Shaping a Helical Minibinder Against a DUF3277 Family Protein

The target is a DUF3277 family protein, or possibly one domain of it. Its binding site is a surface of beta strands bordered by loops.

Target sequence: MGKIKTYNPKEVTVAFGNHIVTGYADDSFITIDPNGDGVTKKVGCDGEIVRSISPDDTYIVKITVLQTSDTNSFLQERFAEDRQTGNGMFPILIKDLKGGMVFSTDAAWPIKPASRGFGKESTNREWELHTGSGNLTE

Starting sequence of the 80-residue minibinder: DDRKKYENEARQLYAQMIRIIAKLFKLKKKKDKDDDDKKELRDLKEQLSSAMDDLTKLSKKFDIKEMEEFFTEVYDIIMQ

Folding the sequences together gives this model.
């Protein structure tokens, strides 16, 4: 299993479905966790949706954007749709500008509303996305 | 307005291409591909090639050069 990979937002392009991520927080990082420890198996009781995903080849993607970023509206809408209908998933494609890194998955979703930063960075919004099967090539 | 029309076309094309690319990467790393897998791989490559042609045509009408370069680089990697 690979290590958590960290990328400078200025060095990559991140696409969530038809949305290109913009408005990154200063000094933030994009992280891609290729570790199976991030398996998003929801064990549901009455009324909960249970989603079972193979622990191999799944990923956790984290980004941090400013509260003014259009990415917040995109992800909030996807999260709400997914909770309402189960159909809020979207594909991810990430490519570094100068290397050969490509990350791809055909299914990703935010697991919760964005986290707010504390103190002077309270204008930041951190999104944690879990994925189904993905591929990270370097 | 033609700009809004082209922007919508670009966004639809991006989403289509990203889904094709994700399926291609998943299929290329699969061990022991059967005949159906090989046919699907061939079909997805044809679909991606066609989408790249559409993207190139759109880039002549609407400024999407950065995204065209992005997809071209991924295309070159995945079509090897």
């Amino acid at each position: 299993m690979g290590k958590i990979k960290t990328y400078n937002p200025k060095e990559v392009t991140v696409a969530f479905g038809n949305h290109i991520v913009t408005g990154y927080a200063d000094d933030s990082f994009i992280t891609i966790d290729p570790n199976g420890d991030g398996v998003t198996k929801k064990v549901g009781c009455d009324g909960e949706i249970v989603r079972s995903i193979s622990p191999d080849d799944t990923y956790i993607v984290k980004i941090t954007v400013l509260q003014t970023s259009d990415t917040n509206s995109f992800l909030q809408e996807r999260f709400a749709e997914d909770r309402q209908t189960g159909n809020g998933m979207f594909p991810i494609l990430i490519k570094d500008l100068k290397g050969g890194m490509v990350f791809s998955t055909d299914a990703a979703w935010p697991i919760k509303p964005a986290s707010r930063g504390f103190g002077k960075e309270s204008t930041n919004r951190e999104w944690e996305l879990h994925t189904g099967s993905g591929n990270l090539t370097e | 307005d033609d700009r809004k029309k082209y922007e919508n076309e670009a966004r639809q094309l991006y989403a289509q291409m990203i889904r094709i690319i994700a399926k291609l990467f998943k299929l290329k790393k699969k061990k022991d591909k059967d005949d159906d897998d090989k046919k699907e791989l061939r079909d997805l490559k044809e679909q991606l090639s066609s989408a790249m042609d559409d993207l190139t045509k759109l880039s002549k009408k609407f400024d999407i050069k950065e995204m065209e370069e992005f997809f071209t680089e991924v295309y070159d990697i995945i079509m090897q």

Helices 1 and 3 of the binder lie against this surface. Binder residues I18, I21, F70, F71 and V74 gather around target L93, while helix 3 also meets target K95. Each effect on binding described here is a judgment drawn from a modelled interface, so structures and outcomes alike are computed rather than measured. Every variant is compared with the template, the best design up to that point.

The first mutation is A22->N, in helix 1, where the alanine rests against target T105 and D106. Predicted affinity following this change turns out lower, and the template stands. The asparagine keeps both neighbors and adds a hydrogen bond to target S104, but binder A15 and R19 lose their contacts, and binder K29 loses its bond to the backbone of target G134. In this setting, the local gain seems to cost too much along the rest of the helix.

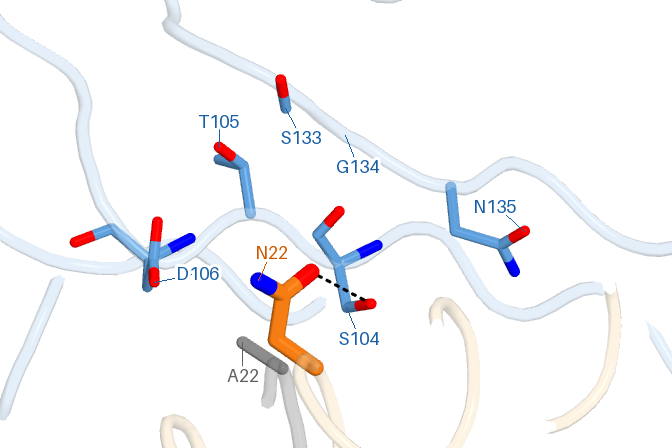
A22->N beside target S104, T105 and D106, with the old side chain in gray, the new one in orange and target residues in blue. Each close-up shows one of several predicted models, with close polar atoms joined by dashes; a bond that most other predictions lack is treated as absent in the text.

In helix 3, binder I77 lies against target K95 and G100. Introduced into this binder, I77->N is a predicted setback for binding. The asparagine makes no lasting contact with the target. It probably gives up the nonpolar packing of isoleucine without reaching far enough to form a hydrogen bond in return.

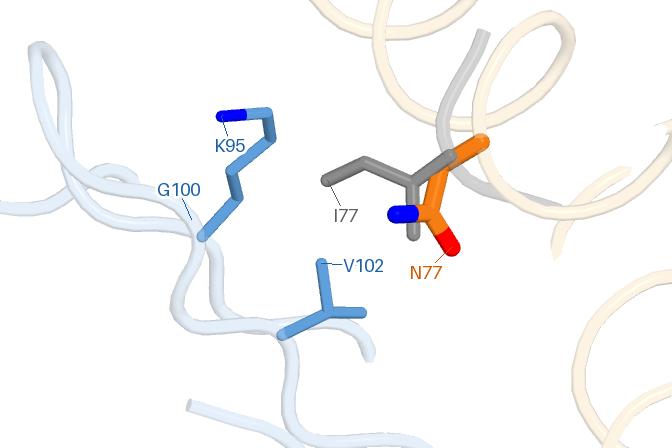
I77->N with target K95, G100 and V102.

Next, E73->Y is examined, replacing a helix 3 glutamate that forms a salt bridge with target K95. Modelled binding is greatly diminished by it. The binder can no longer be placed reliably on the target, so the cause is uncertain. The lost negative charge, the bulky ring or both may be responsible.

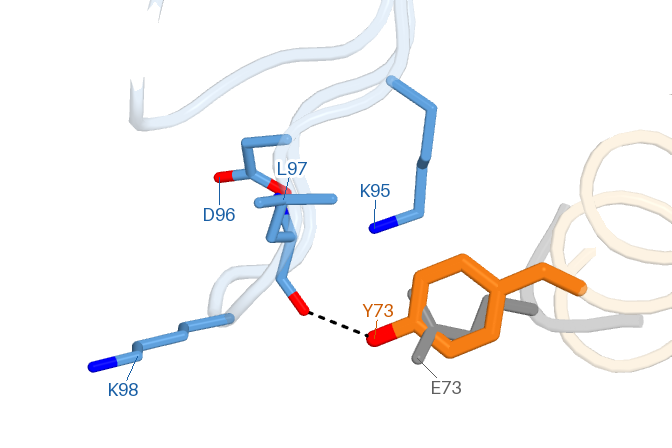
E73->Y with target K95, D96, L97 and K98.

E73->D shortens the same partner of target K95 while keeping its charge. This variant is predicted to bind about as well as the template, which retains E73. The aspartate only grazes K95, and binder K29 loses its bond to the target G134 backbone. A close salt bridge therefore appears dispensable here, and its loss alone is unlikely to explain the tyrosine result.

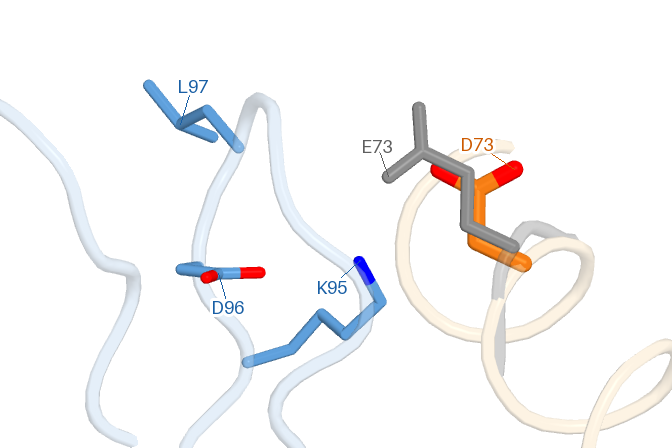
E73->D with target K95, D96 and L97.

F70->L exchanges an aromatic ring in helix 3, seated on target T13, L93 and K95, for a smaller aliphatic side chain. Versus the template, it is predicted to bind better, and it is carried forward. Leucine touches the same residues. In helix 1, binder R11, I18 and A22 gain packing against target N18, G17 and S104, respectively, although binder A15 leaves target N18 and binder K29 loses its salt bridge to target D57. The smaller side chain may let the helices settle more comfortably on the strands.

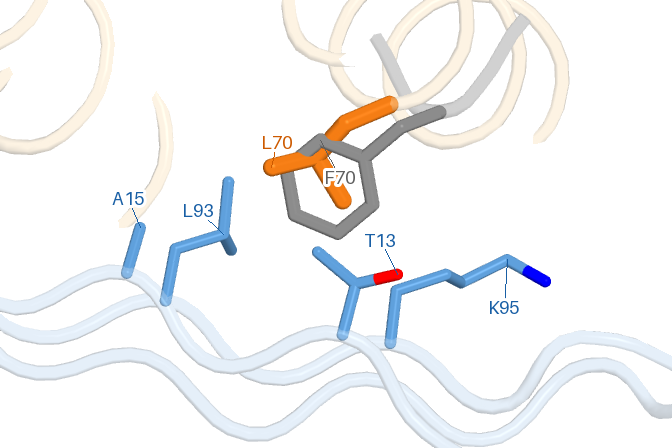
F70->L with target T13, A15, L93 and K95.

Binder I18, in helix 1, now nestles among target G17, P91, I92 and L93. I18->W yields a binder expected to grip the target far less firmly than the template does. No dependable model of the complex emerges. The indole ring is probably too large for the space that isoleucine fills.

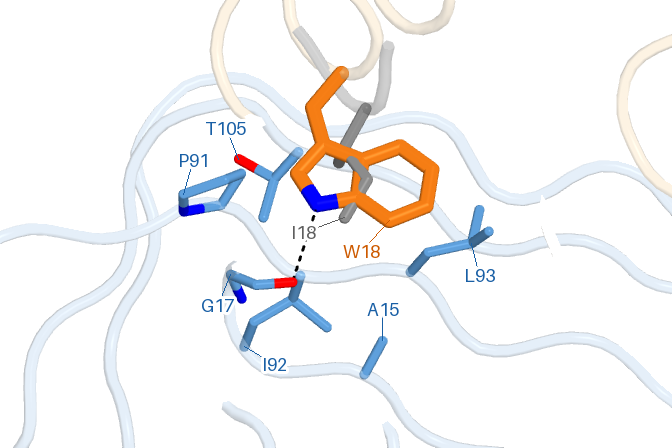
I18->W with target G17, P91, I92 and L93.

I18->K instead puts a flexible, charged side chain where the isoleucine meets that same patch. Computed affinity turns out much lower, so I18 stays. The binder's placement is again uncertain, but a likely penalty is the burial of a charge against a largely nonpolar surface.

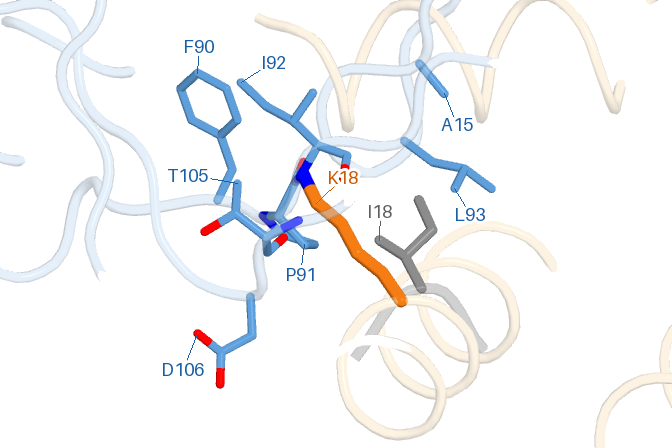
I18->K, laid onto the template's pose, with target A15, P91, I92 and L93.

Binder V74, in helix 3, contacts target L93, K95 and V102. Introduced into the template, V74->L is a setback for predicted binding. Leucine reaches the same residues, but contacts shift elsewhere: binder K29 regains its salt bridge to target D57, while binder I18 loses target G17 and I92. The extra bulk may disturb the seating of helix 1.

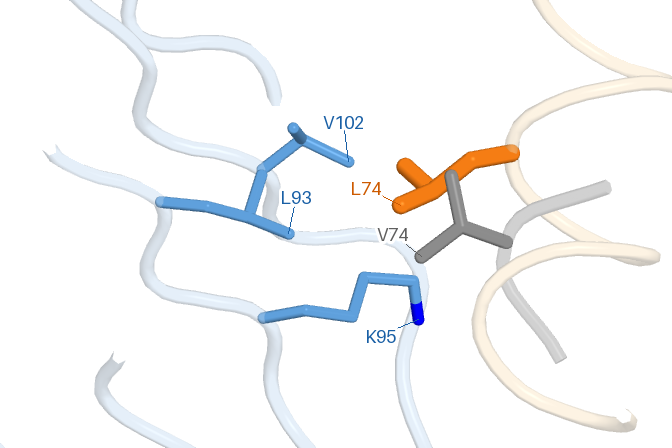
V74->L with target L93, K95 and V102.

Here L70->N is examined, placing an amide of similar size where the binder's leucine covers target T13, L93 and K95. Predicted binding is sharply diminished, and the leucine is retained. With no trustworthy bound arrangement, new contacts cannot be assigned. Since size changes little, the result suggests that this position needs a nonpolar surface.

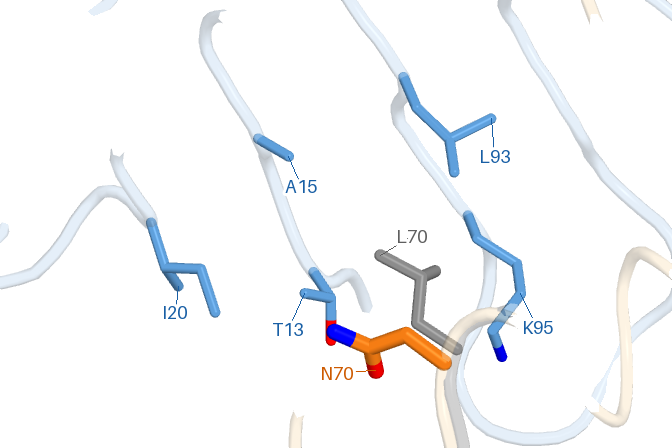
L70->N with target T13, A15, I20, L93 and K95.

I77->Q replaces the binder isoleucine that leans on target K95 and G100. The variant binds the target better in the prediction and becomes the template, now F70L and I77Q together, or F70->L/I77->Q. Glutamine stays against G100 and forms hydrogen bonds to its backbone and to K95. Binder F25 and M67 also pick up target T137 and A15, respectively, while some helix 1 packing is lost. Being a methylene longer than asparagine, glutamine apparently brings its amide within reach of partners that the shorter residue misses.

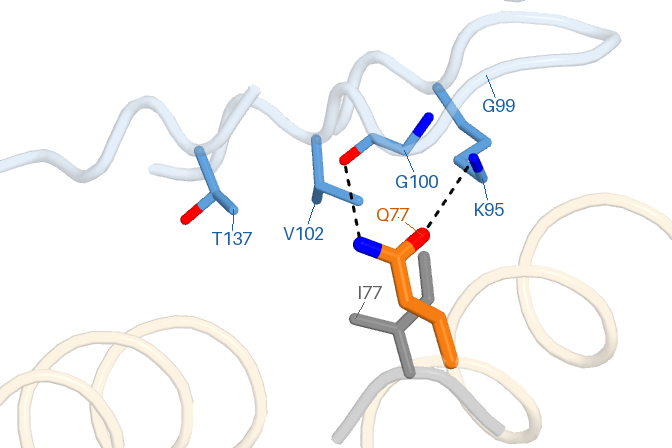
I77->Q with target K95, G99, G100 and V102.

In this template, binder A15 of helix 1 touches target P91. A15->N yields a binder modelled to grip the target about as firmly, and it is not adopted. The asparagine also rests on P91 and adds no hydrogen bond, so its amide seems to be tolerated without contributing.

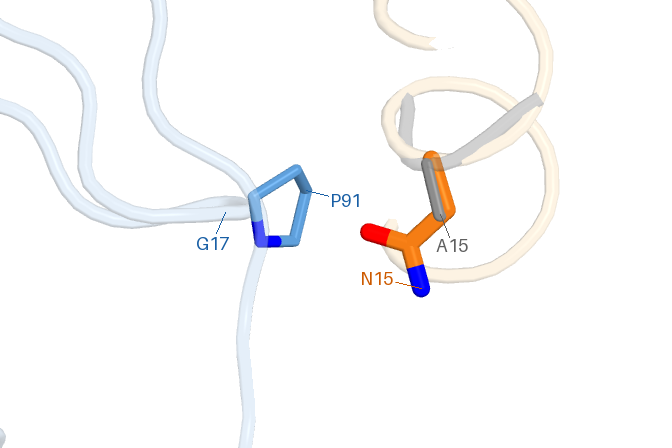
A15->N with target G17 and P91.

I21->V trims a helix 1 side chain that contacts target L93. Predicted affinity following the mutation turns out lower. Valine falls short of L93 and only brushes target V102, and binder I18 loses contact with target I92. Removing even one carbon probably loosens the nonpolar cluster at the center of the interface.

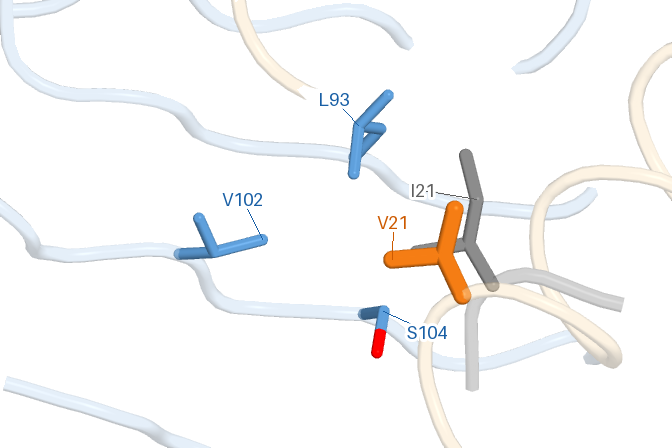
I21->V with target L93, V102 and S104.

Binder Y14, in helix 1, lies against N18 in a target loop. Introduced here, Y14->K is a large setback for computed binding. Lysine still lies against N18, so the contacts do not explain the loss. A positive charge may be unwelcome at this position, or the tyrosine may help support the binder's own fold.

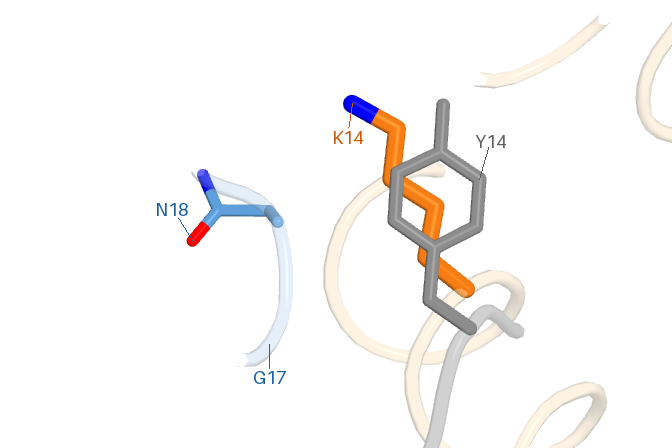
Y14->K with target G17 and N18.

Q77->M is examined next, exchanging the binder amide that bonds to target K95 and the G100 backbone for a nonpolar chain of similar length. Predicted binding is diminished by it, and Q77 remains. Methionine touches target G100 and V102 but forms neither hydrogen bond. Taken with the isoleucine and asparagine results, this suggests that position 77 benefits from reach and polarity together.

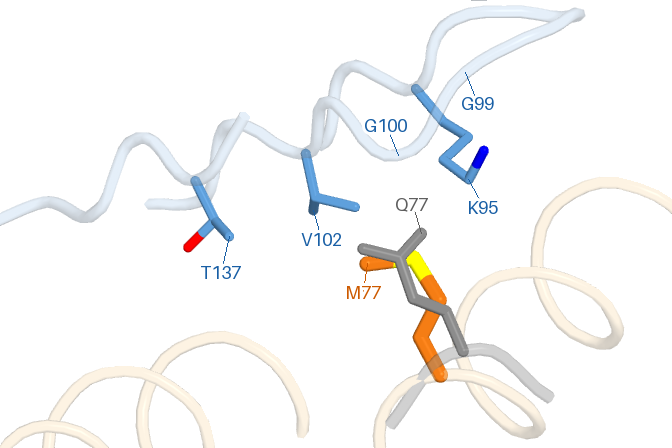
Q77->M with target K95, G100 and V102.

Y14->I replaces the binder ring beside target N18 with a branched, nonpolar side chain. The variant is expected to bind about as well, and the template keeps Y14. Isoleucine contacts target N18 and P91, while binder I18 loses target I92 and L93, and binder K26 loses a hydrogen bond to target S133. Gains and losses may cancel. The ring itself appears unnecessary, which points toward charge as the trouble with lysine.

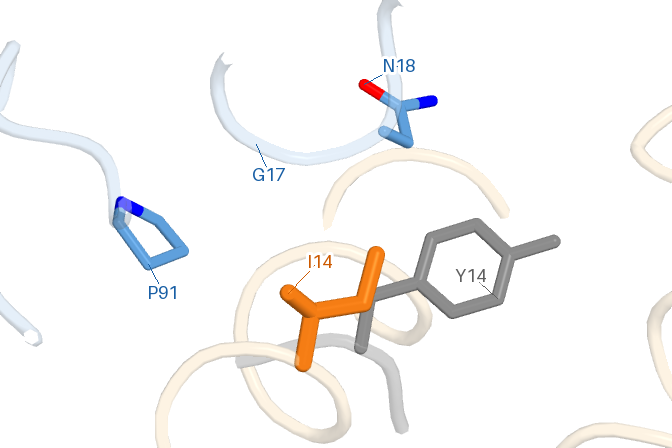
Y14->I with target G17, N18 and P91.

L70->Y puts a hydroxyl-bearing ring where the binder's leucine meets target T13, L93 and K95. Versus the template, it is predicted to bind far worse. Tyrosine keeps these neighbors and adds hydrogen bonds to the backbones of T13 and L93, but the binder shifts, and its Y14, A15 and F25 lose target N18, P91 and T137, respectively. The new bonds and other fresh contacts apparently fail to repay the cost of accommodating the ring.

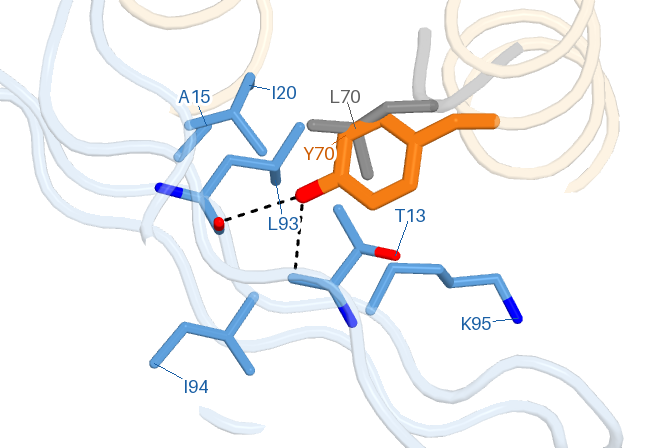
L70->Y with target T13, L93, I94 and K95.

Binder K4, near the start of helix 1, has no persistent contact with the target. K4->E yields a binder predicted to hold on about as firmly as the template, which is left unchanged. Glutamate likewise stays clear of the target, so the charge reversal is probably too distant to matter.

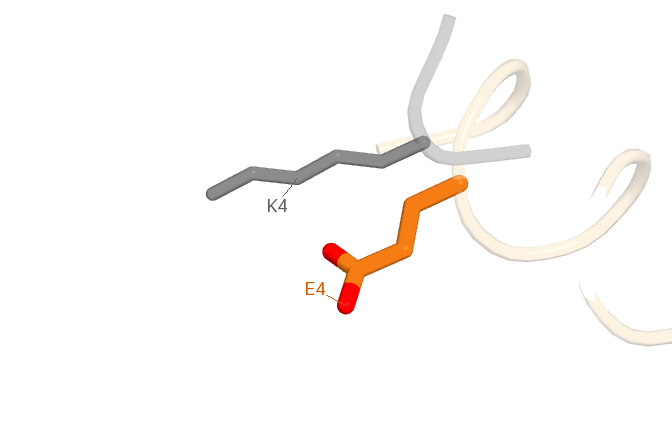
K4->E, with no target residue near enough to be drawn.

A22->N is now made in the F70->L/I77->Q template, where the alanine only skims target S104. Predicted binding is far stronger, and the mutation is kept. Asparagine again forms a hydrogen bond to S104, but this time it also bonds to the backbones of target S133 and N135 and fits against G134. Binder K26 gains a salt bridge to target D57 and contact with G134, and binder K29 bonds to target N135, while binder A15 loses target P91. The same mutation is unfavorable in the starting design, so the helix 3 changes probably position helix 1 where the amide can complete this network. Neither of those changes is tested alone with N22, so neither can take sole credit.

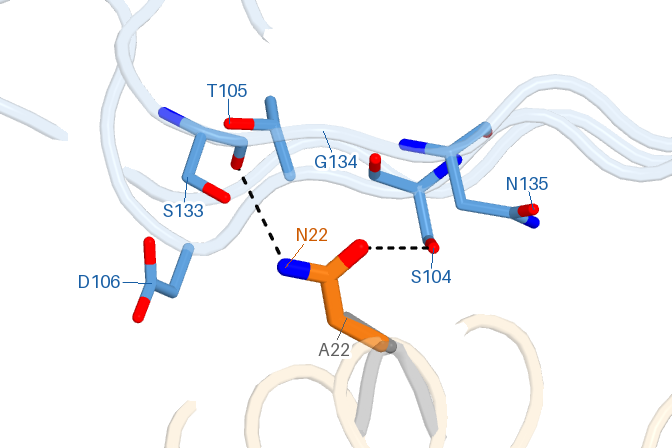
A22->N with target S104, S133, G134 and N135.

The best design overall is A22->N/F70->L/I77->Q. Its interface is modelled with confidence, and it is predicted to bind far better than the starting design.

Final sequence: DDRKKYENEARQLYAQMIRIINKLFKLKKKKDKDDDDKKELRDLKEQLSSAMDDLTKLSKKFDIKEMEELFTEVYDQIMQ

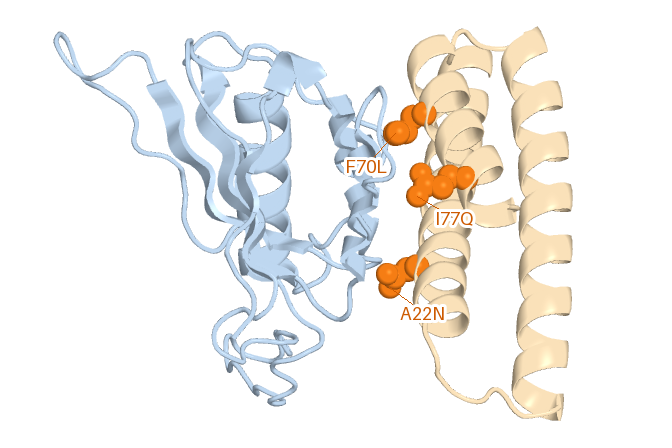
The whole final complex, with the target in pale blue, the binder in pale orange and the side chains of A22->N/F70->L/I77->Q as orange spheres.

The predictions favor a closely fitted nonpolar center over target L93, built from binder I18, I21, L70, F71 and V74. Among the residues tried, they prefer isoleucine at 18 and 21, leucine at 70 and valine at 74. Binder F25 and M67 extend the packing, though they, like F71, are never varied. Around this center, the predictions favor amides that reach the target's backbone as well as its side chains: binder Q77 for target K95 and G100, and binder N22 for target S104, S133 and N135, with the benefit of N22 seen only alongside L70 and Q77. Binder K26 and K29 add to that polar edge.

The changes to avoid, by the same predictions, are a large ring or a positive charge at binder position 18, a shorter chain at 21, an aromatic or polar residue at 70, added bulk at 74, and a short or nonpolar side chain at 77. Position 14 accepts tyrosine or isoleucine but not lysine, and position 73 accepts either acidic residue but not tyrosine. Added hydrogen bonds appear to help on this target only when both helices stay well seated on the strands.